The target was an HNH endonuclease from Mesorhizobium, or possibly one domain of it. Its binding site centred on a helical stretch carrying acidic side chains, an exposed leucine and a lysine, flanked by loops and a strand.

Target sequence: MPDTGGRRKRGSEWKLSNAHEVRQLVRVQCGLCNVRRWYQPGDLKEIFGDIEAELVGSKMSCERCGKHEFMHVETQNPTARERQGIRVRRLAEIRVIRRVLWRDED

The starting binder was a 114-residue nanobody: QVQLVESGGGLVQAEGSLRLSCLVSGDLFRTAVLGWYRQAPGKQREFVARIFHDGRTRYADSVRGRFTISKDNSKKTLYLQMGSLQPEDTAVYYCRLVSLEDYWGQGTQVTVSS

Co-folded model of the target and the binder:
């Protein structure tokens, strides 16, 4: 399994499950605002399904500008030294809300 | 609501060319990530090519150098130019629009004869 430590680019077919298996982190950064967040691939997979990792940005909005089209994604396996400066945002809870939709019978 | 309609598939001889089109309805075309996927009989659907809002492109290794993805924002149409086609490119080709939600076309058959 490829693991370069630190910054690494993977092919467009690289899925969240692939990143999870090799213990990568997912970095999502807004190209306009430079807001950056680090995620566990497994948490993202639970939210979005096992999509290609680089598509995660299309599913997220920047917390500063609200746009999703400028979100850049990288998968990396940071070294132990690099990890000291990284705070990973973890999935705490997914809430399911039931909403009732009515229709009249024909 | 977003709908994607593929066209341009068909039967072609090996080493031939085809251009696939995907007409997209709705407002998401300009800003979404657009792509092509394919599924051969008995195989899982696989990524072929992707184009981002800013024009960056990505290709599967198996098609790099032979296929070109492009789009025309004014026509809301995504294209896949396929060259040097081989029998292993035979598949149903699907267009995909990725935004907060995913949208898929119904697919168009490409058959490459030897």
């Amino acid at each position: 399994m490829p693991d370069t430590g630190g910054r690494r680019k993977r092919g467009s077919e690289w899925k969240l499950s692939n990143a999870h298996e090799v213990r990568q982190l997912v970095r999502v950064q807004c190209g306009l605002c430079n807001v950056r967040r680090w995620y566990q691939p497994g948490d993202l997979k639970e939210i979005f399904g096992d999509i290609e990792a680089e598509l995660v940005g299309s599913k997220m909005s920047c917390e500063r500008c609200g746009k999703h089209e400028f979100m850049h994604v990288e998968t990396q396996n940071p070294t132990a030294r690099e990890r000291q400066g990284i705070r990973v945002r973890r999935l705490a809870e997914i809430r399911v809300i039931r909403r009732v939709l009515w229709r009249d019978e024909d | 609501q977003v709908q994607l309609v593929e066209s341009g598939g068909g039967l072609v001889q090996a080493e031939g060319s085809l251009r696939l089109s995907c007409l997209v309805s709705g407002d998401l075309f300009r800003t979404a990530v657009l792509g092509w996927y394919r599924q051969a009989p008995g195989k899982q659907r696989e990524f072929v090519a992707r184009i981002f809002h800013d024009g960056r492109t990505r290709y599967a290794d198996s098609v790099r150098g032979r296929f070109t993805i492009s789009k025309d924002n004014s026509k809301k149409t995504l294209y896949l130019q396929m060259g040097s086609l081989q029998p292993e490119d035979t598949a149903v080709y699907y267009c995909r629009l990725v935004s907060l939600e995913d949208y898929w076309g119904q697919g168009t058959q490409v058959t490459v004869s030897s």

Residues are numbered sequentially along each chain, not by an antibody scheme, and belong to the binder unless assigned to the target. Nothing was tested at the bench: all structures and binding outcomes were computed.

At the start, R50, R58 and R96 formed salt bridges with the target's acidic pair, E52 and E54, while framework Y37 hydrogen-bonded to target E52. V33 and V98 lay against target L55, and D102 paired with target K59. On the flanks, framework F47 met target S12 and E13, and H53 met target E69 and F70. Each design was made from, and compared with, the best so far, called the baseline.

## Design 1: positions 33 and 101

V33T in CDR1 and E101I in CDR3 gave a better predicted binder. Valine had rested against target L55; threonine, similar in shape but bearing a hydroxyl, hydrogen-bonded to target S58 instead. Position 101 only grazed target K59 before and after. The new bond may explain the gain, though neither mutation was tried alone. Both entered the baseline.

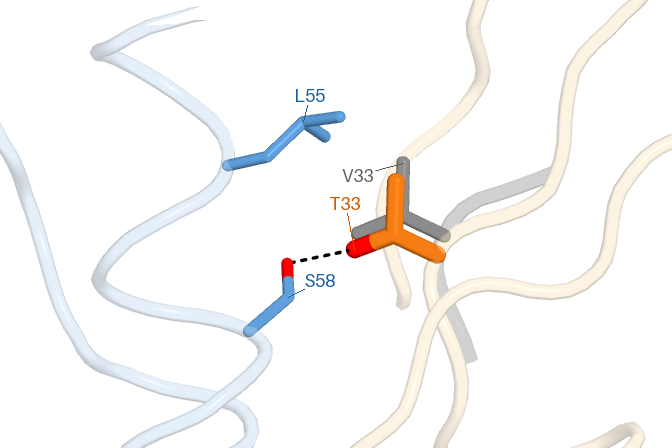
V33T beside target L55 and S58, with the old side chain gray, the new one orange and target residues blue. Throughout, dashed lines are the polar contacts of just the one model drawn; the text counts only contacts that most of the models share.

## Design 2: positions 31 and 56

With T31S in CDR1 and R56W in CDR2, the design ranked far lower. Serine kept threonine's contact with target E69. Arginine had brushed target H72, whereas tryptophan skimmed target P2, D3 and E54. The binder shifted, perhaps to accommodate the bulky ring, and R50 lost its hydrogen bond to the target's S12 backbone.

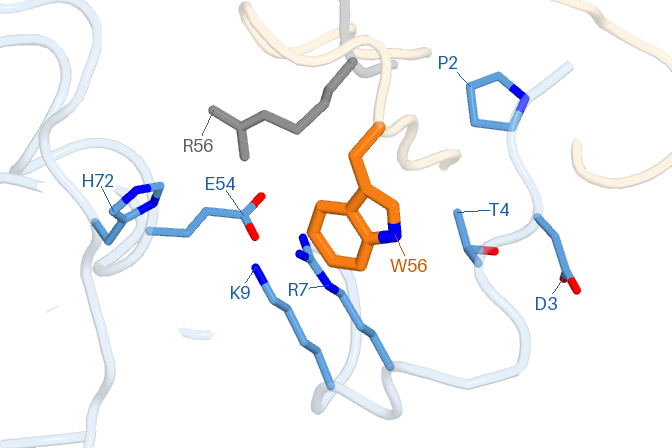
R56W with target residues including P2, D3, E54 and H72.

## Design 3: positions 33, 58 and 99

T33I, R58L and S99G, one in each CDR, made a much poorer predicted binder. It could not be placed reliably, so its new contacts were unknown. Chemically, isoleucine could not supply threonine's hydrogen bond to target S58, nor leucine the arginine's salt bridge to target E54. S99 had bonded to target K59 through backbone, which glycine need not prevent.

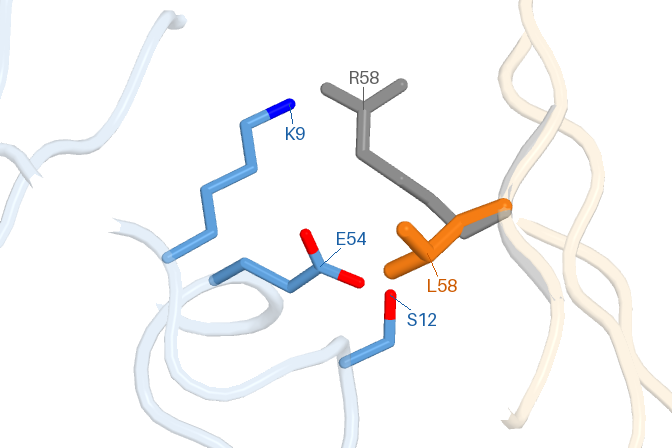
R58L laid onto the baseline pose, near target K9, S12 and E54.

## Design 4: positions 50, 52 and 53

The CDR2 mutations R50N, F52R and H53S ranked far lower, with no dependable model of the complex. R50 had bridged target E52 and E54, a job a short, neutral asparagine could not do. The rings that had lain against target E54 and E69 were also removed, so any of the three may have contributed.

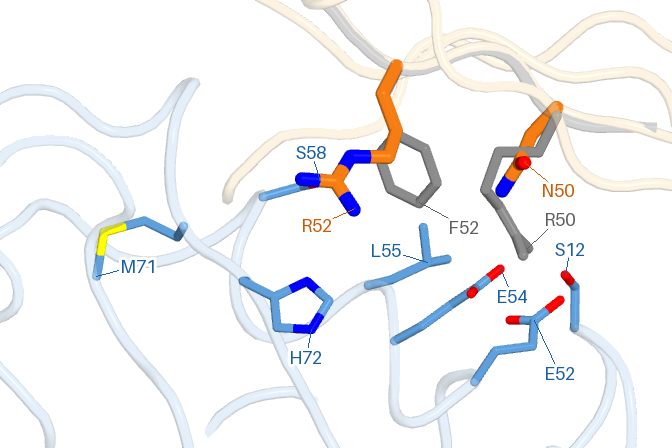
R50N and F52R superimposed on the baseline pose, with target residues including E52, E54 and L55.

## Design 5: positions 53, 99 and 100

Combining H53L in CDR2 with S99G and L100R in CDR3 produced a design that ranked higher. Leucine kept histidine's contact with target E69, and glycine preserved the backbone hydrogen bond to target K59, while position 100 lost its own. D54 gained a hydrogen bond to target H72, possibly offsetting the contacts that R50 and R58 lost with target S12. All three mutations were carried forward.

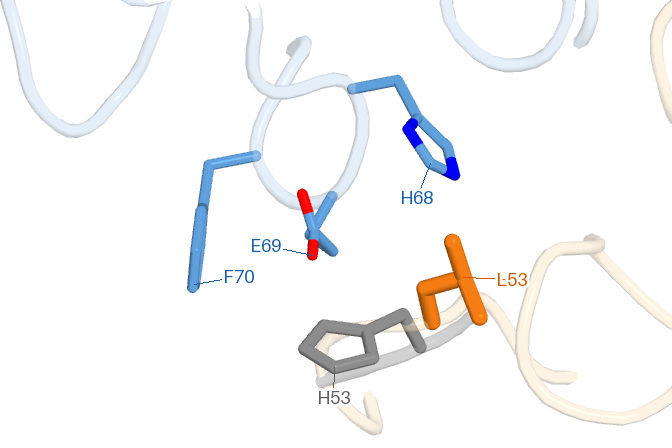
H53L next to target H68, E69 and F70.

## Design 6: positions 30, 31 and 32

R30L, T31S and A32G in CDR1 yielded a better predicted binder, which became the baseline. Their own contacts hardly explained why: position 30 began to graze target H68, position 31 traded a backbone hydrogen bond to that residue for a light touch, and position 32 still had no steady partner. Elsewhere, T33 settled against target L55 and R50 regained its bond to the target's S12 backbone, suggesting an indirect effect of loop shape.

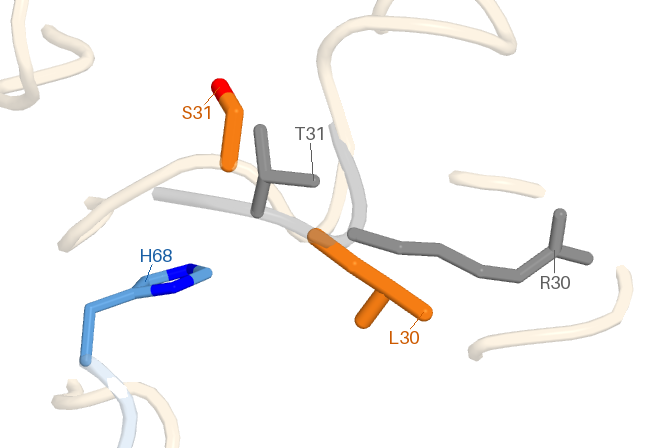
T31S and R30L near target H68.

## Design 7: positions 50 and 100

R50K with R100Y ranked far below the baseline, and its placement was uncertain. R100 had only skimmed target S58 and K59, whereas R50 had engaged target S12, E52, E54 and L55. Lysine keeps the charge but lacks arginine's broad guanidinium group, which can bond to several partners at once. That was a plausible cause, although the tyrosine could not be excluded.

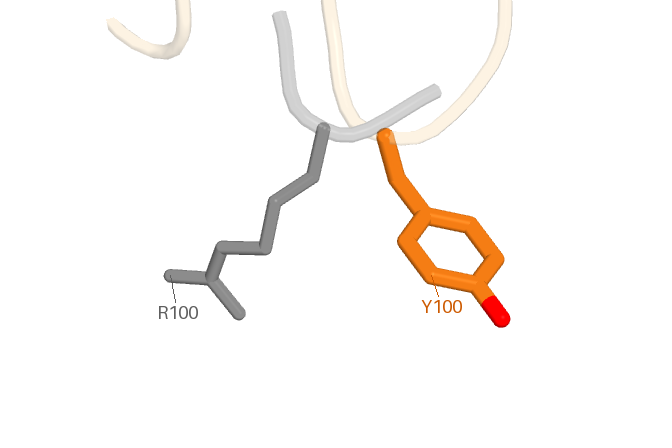
R100Y laid onto the baseline pose, with no target residue close enough to draw.

## Design 8: positions 50 and 56

A much poorer predicted binder came from R50S and R56K, and no reliable arrangement emerged. Serine had neither the reach nor the charge to replace the salt bridges to target E52 and E54. Lysine may also have been an inadequate substitute for R56 against target H72.

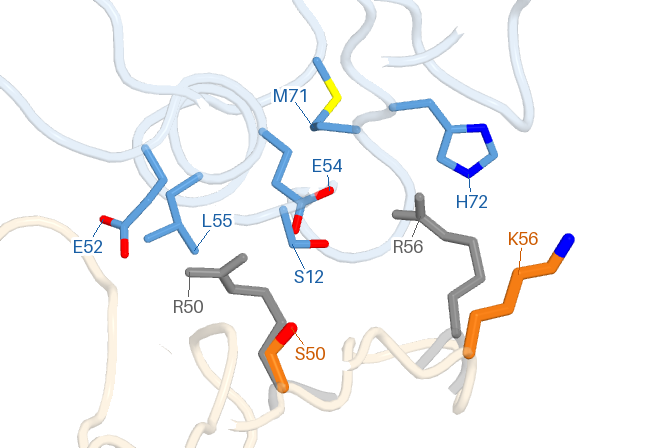
R50S and R56K overlaid on the baseline pose, with target residues including E52, E54 and H72.

## Design 9: positions 31, 53 and 99

S31T, L53H and G99S restored three starting residues, and the design ranked far lower. Position 31 moved from brushing target H68 to resting on target E69. Histidine met target E69 and F70, where leucine had met target H68 and E69, and D54 lost target F70. Position 99 kept its backbone bond to target K59 and R100 gained one, so an added hydrogen bond did not guarantee improvement.

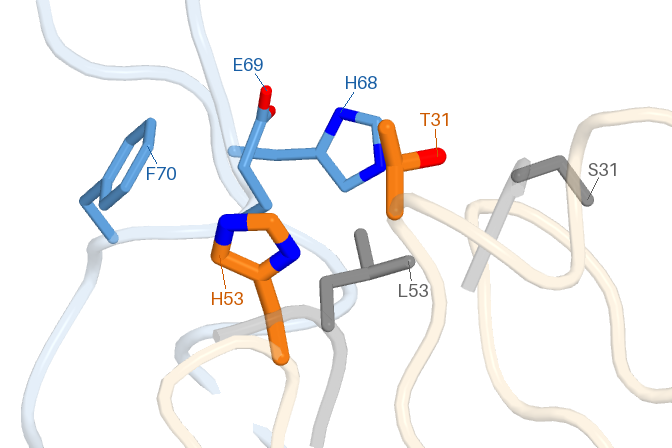
L53H and S31T beside target H68, E69 and F70.

## Design 10: positions 31, 32 and 53

The reversions S31T, G32A and L53H made a far poorer predicted binder. Threonine gained a hydrogen bond to target H68, alanine stayed out of steady contact, and histidine again met target F70 in place of H68. D54 lost both target F70 and H72, and T33 left target L55. A ring at position 53 may have competed with its neighbour D54 for this edge of the site.

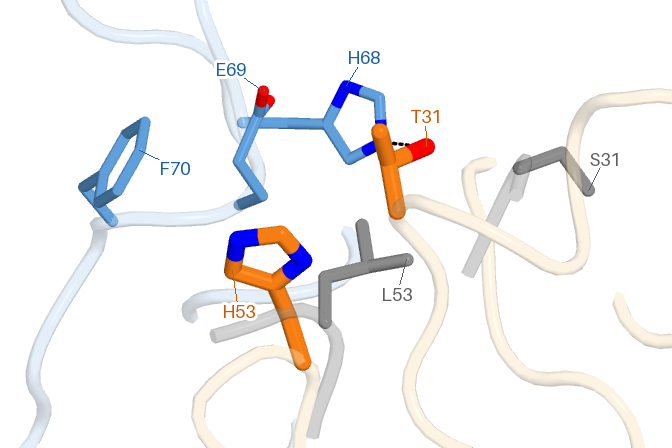
L53H and S31T with the target's H68, E69 and F70.

## Design 11: positions 56 and 102

Pairing R56Q in CDR2 with D102S in CDR3 sent the design far down the ranking, without a trustworthy pose. R56 had leaned on target H72, and D102 had formed a salt bridge with target K59. Both replacements were neutral, and losing the lysine's charged partner may have been costly.

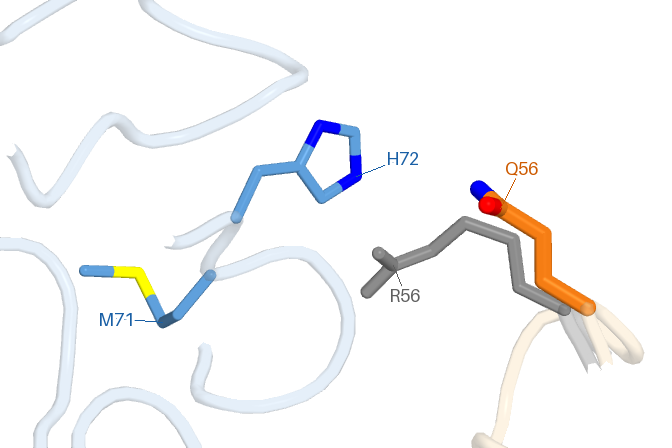
R56Q laid onto the baseline pose, near target M71 and H72.

## Design 12: positions 52 and 98

The design carrying F52R in CDR2 and V98Q in CDR3 was a much poorer predicted binder, and its new contacts could not be established. Phenylalanine had covered target E54, and valine target L55. Flexible polar side chains probably replaced this packing badly, even though one brought a positive charge near an acidic residue.

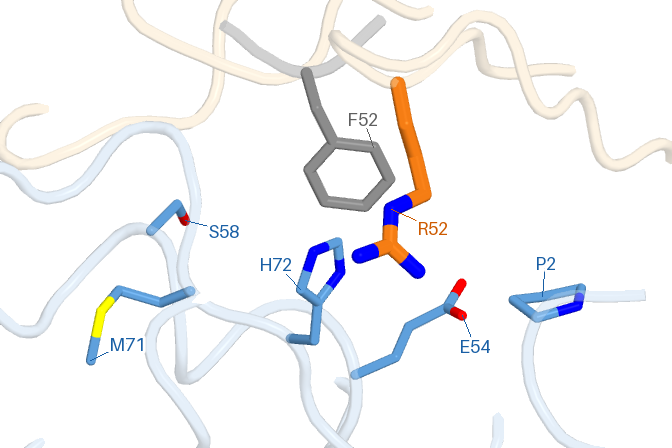
F52R with target P2, E54, S58, M71 and H72.

## Design 13: positions 30, 33 and 50

L30H, T33A and R50S together ranked far lower and gave no convincing complex. L30 had merely brushed target H68, but the other mutations removed the hydroxyl that bonded to target S58 and the charge that paired with target E52 and E54. Those losses seemed the likelier causes.

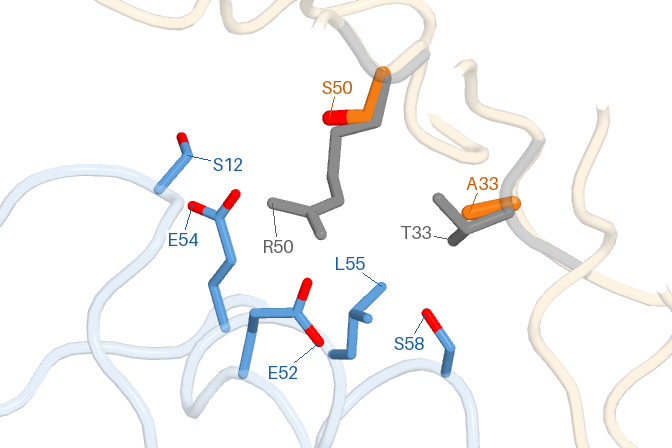
R50S and T33A placed on the baseline pose, among target S12, E52, E54, L55 and S58.

## Design 14: positions 53 and 99

L53F and G99S resulted in a far poorer predicted binder. Phenylalanine spread across target E69, F70 and H72, giving up leucine's contact with target H68, to which serine now hydrogen-bonded. The binder shifted, however: Y37 lost its packing against target E52, R50 its bond to target S12, and D54 its contact with target F70. The local gains apparently came at the expense of the wider fit.

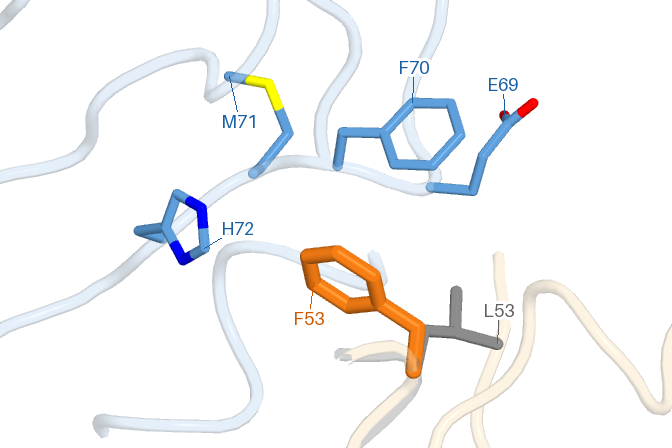
L53F near target E69, F70, M71 and H72, with the old binder laid onto the new pose.

## Design 15: positions 33, 52 and 98

With T33N, F52L and V98M, the design ranked much lower. Asparagine and methionine still touched target L55, and leucine target E54. Position 33 lost its hydrogen bond to target S58, while position 98 gained a backbone bond there. The pose moved, separating Y37 from target E52 and breaking R50's bond to target S12, which suggested that side-chain shape along the helix helped seat the whole binder.

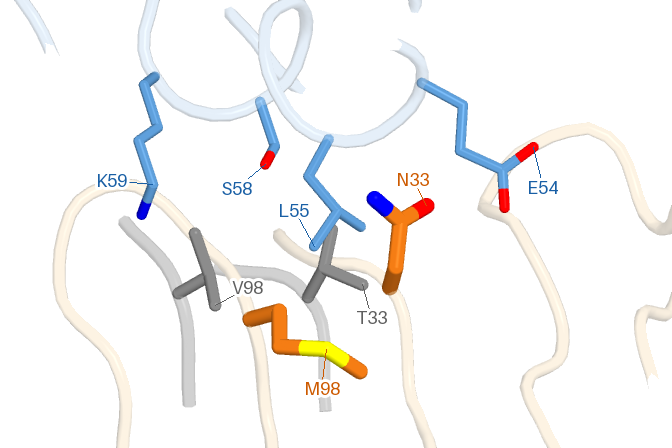
T33N and V98M beside target E54, L55, S58 and K59.

## Design 16: positions 53, 58 and 96

L53F and R58K in CDR2, with R96H in CDR3, ranked far below the baseline. Phenylalanine exchanged target H68 for F70, and lysine reached target E52 as well as E54. Histidine, shorter than arginine and mostly neutral, lost the salt bridge to target E52, and Y37 also left that glutamate as the binder shifted. The lysine's extra contacts evidently did not compensate.

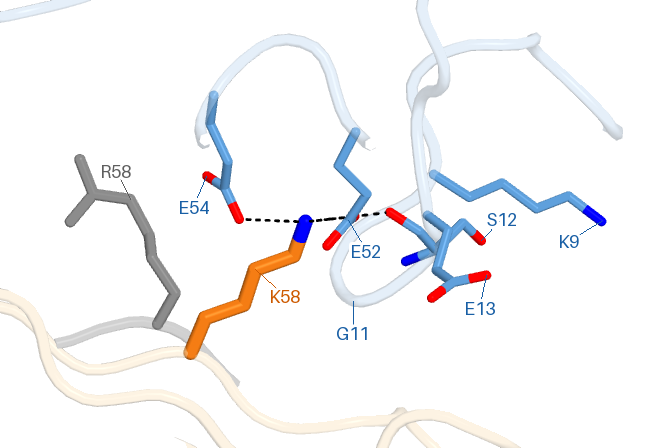
R58K with target residues including G11, S12, E52 and E54.

## Design 17: positions 53 and 56

Introducing L53F and R56K gave a much poorer predicted binder. Phenylalanine retained target E69 but not H68, and lysine lost arginine's contact with target H72. Although S31 gained a backbone bond to target H68, D54 parted from target F70 and H72. The likely cost was a looser fit of CDR2 on this flank.

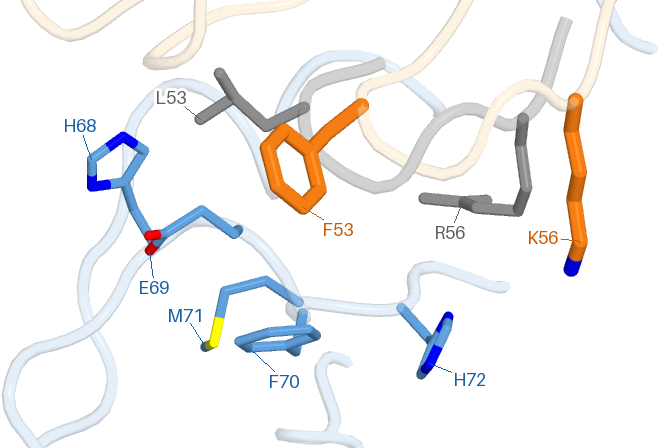
L53F and R56K along target H68 through H72.

## Design 18: positions 31, 33 and 58

S31H, T33S and R58V ranked far lower, leaving the binding geometry unresolved. Histidine added bulk where serine had grazed target H68, and position 33 kept its hydroxyl but lost a methyl group near target L55. Valine could not form R58's salt bridge to target E54, perhaps the most serious change.

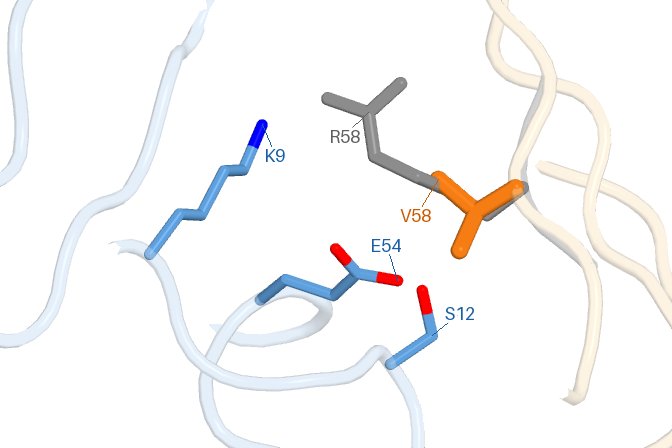
R58V overlaid on the baseline pose, near target K9, S12 and E54.

## Design 19: positions 31 and 58

S31Q plus R58L was a far poorer predicted binder. Glutamine, like serine, only brushed target H68. Leucine gave up the salt bridge to target E54 for faint contact with target S12 and E54. F47 gained a backbone bond to target E13, but R50 lost its bond to target S12. The missing charge was the simplest explanation, though it was not isolated.

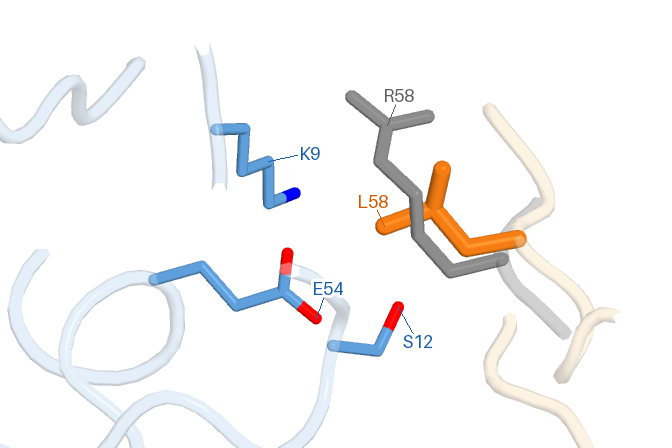
R58L beside target K9, S12 and E54.

## What the predictions favored

Design 6 was the best overall and ranked far higher than the start, with a confidently modelled interface. It carried R30L, T31S, A32G, V33T, H53L, S99G, L100R and E101I.

Final sequence: QVQLVESGGGLVQAEGSLRLSCLVSGDLFLSGTLGWYRQAPGKQREFVARIFLDGRTRYADSVRGRFTISKDNSKKTLYLQMGSLQPEDTAVYYCRLVGRIDYWGQGTQVTVSS

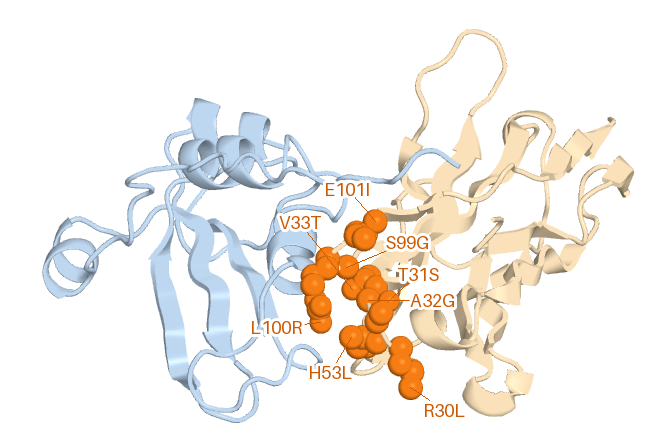
The final complex, with the target pale blue, the binder pale orange and side chains that differ from the start as orange spheres.

Because mutations always came in groups, preferences at single positions remained inferences. The predictions favored arginines at 50, 58 and 96 facing target E52 and E54, supported by aromatic Y37 and F52, with F47 against target S12 and E13. Along the helix, they favored compact side chains: threonine at 33 for target L55 and S58, valine at 98 for target L55, and glycine at 99 with an acidic residue at 102 for target K59. On the flank from target H68 to H72, they favored leucine at 53, aspartate at 54 and arginine at 56.

The changes to avoid, by these predictions, were replacing the interface arginines, even with lysine, putting a ring back at 53, and placing long polar side chains at 52 and 98. New local contacts generally counted for little when the binder lost its hold on the target's acidic pair or pulled D54 away from the flank.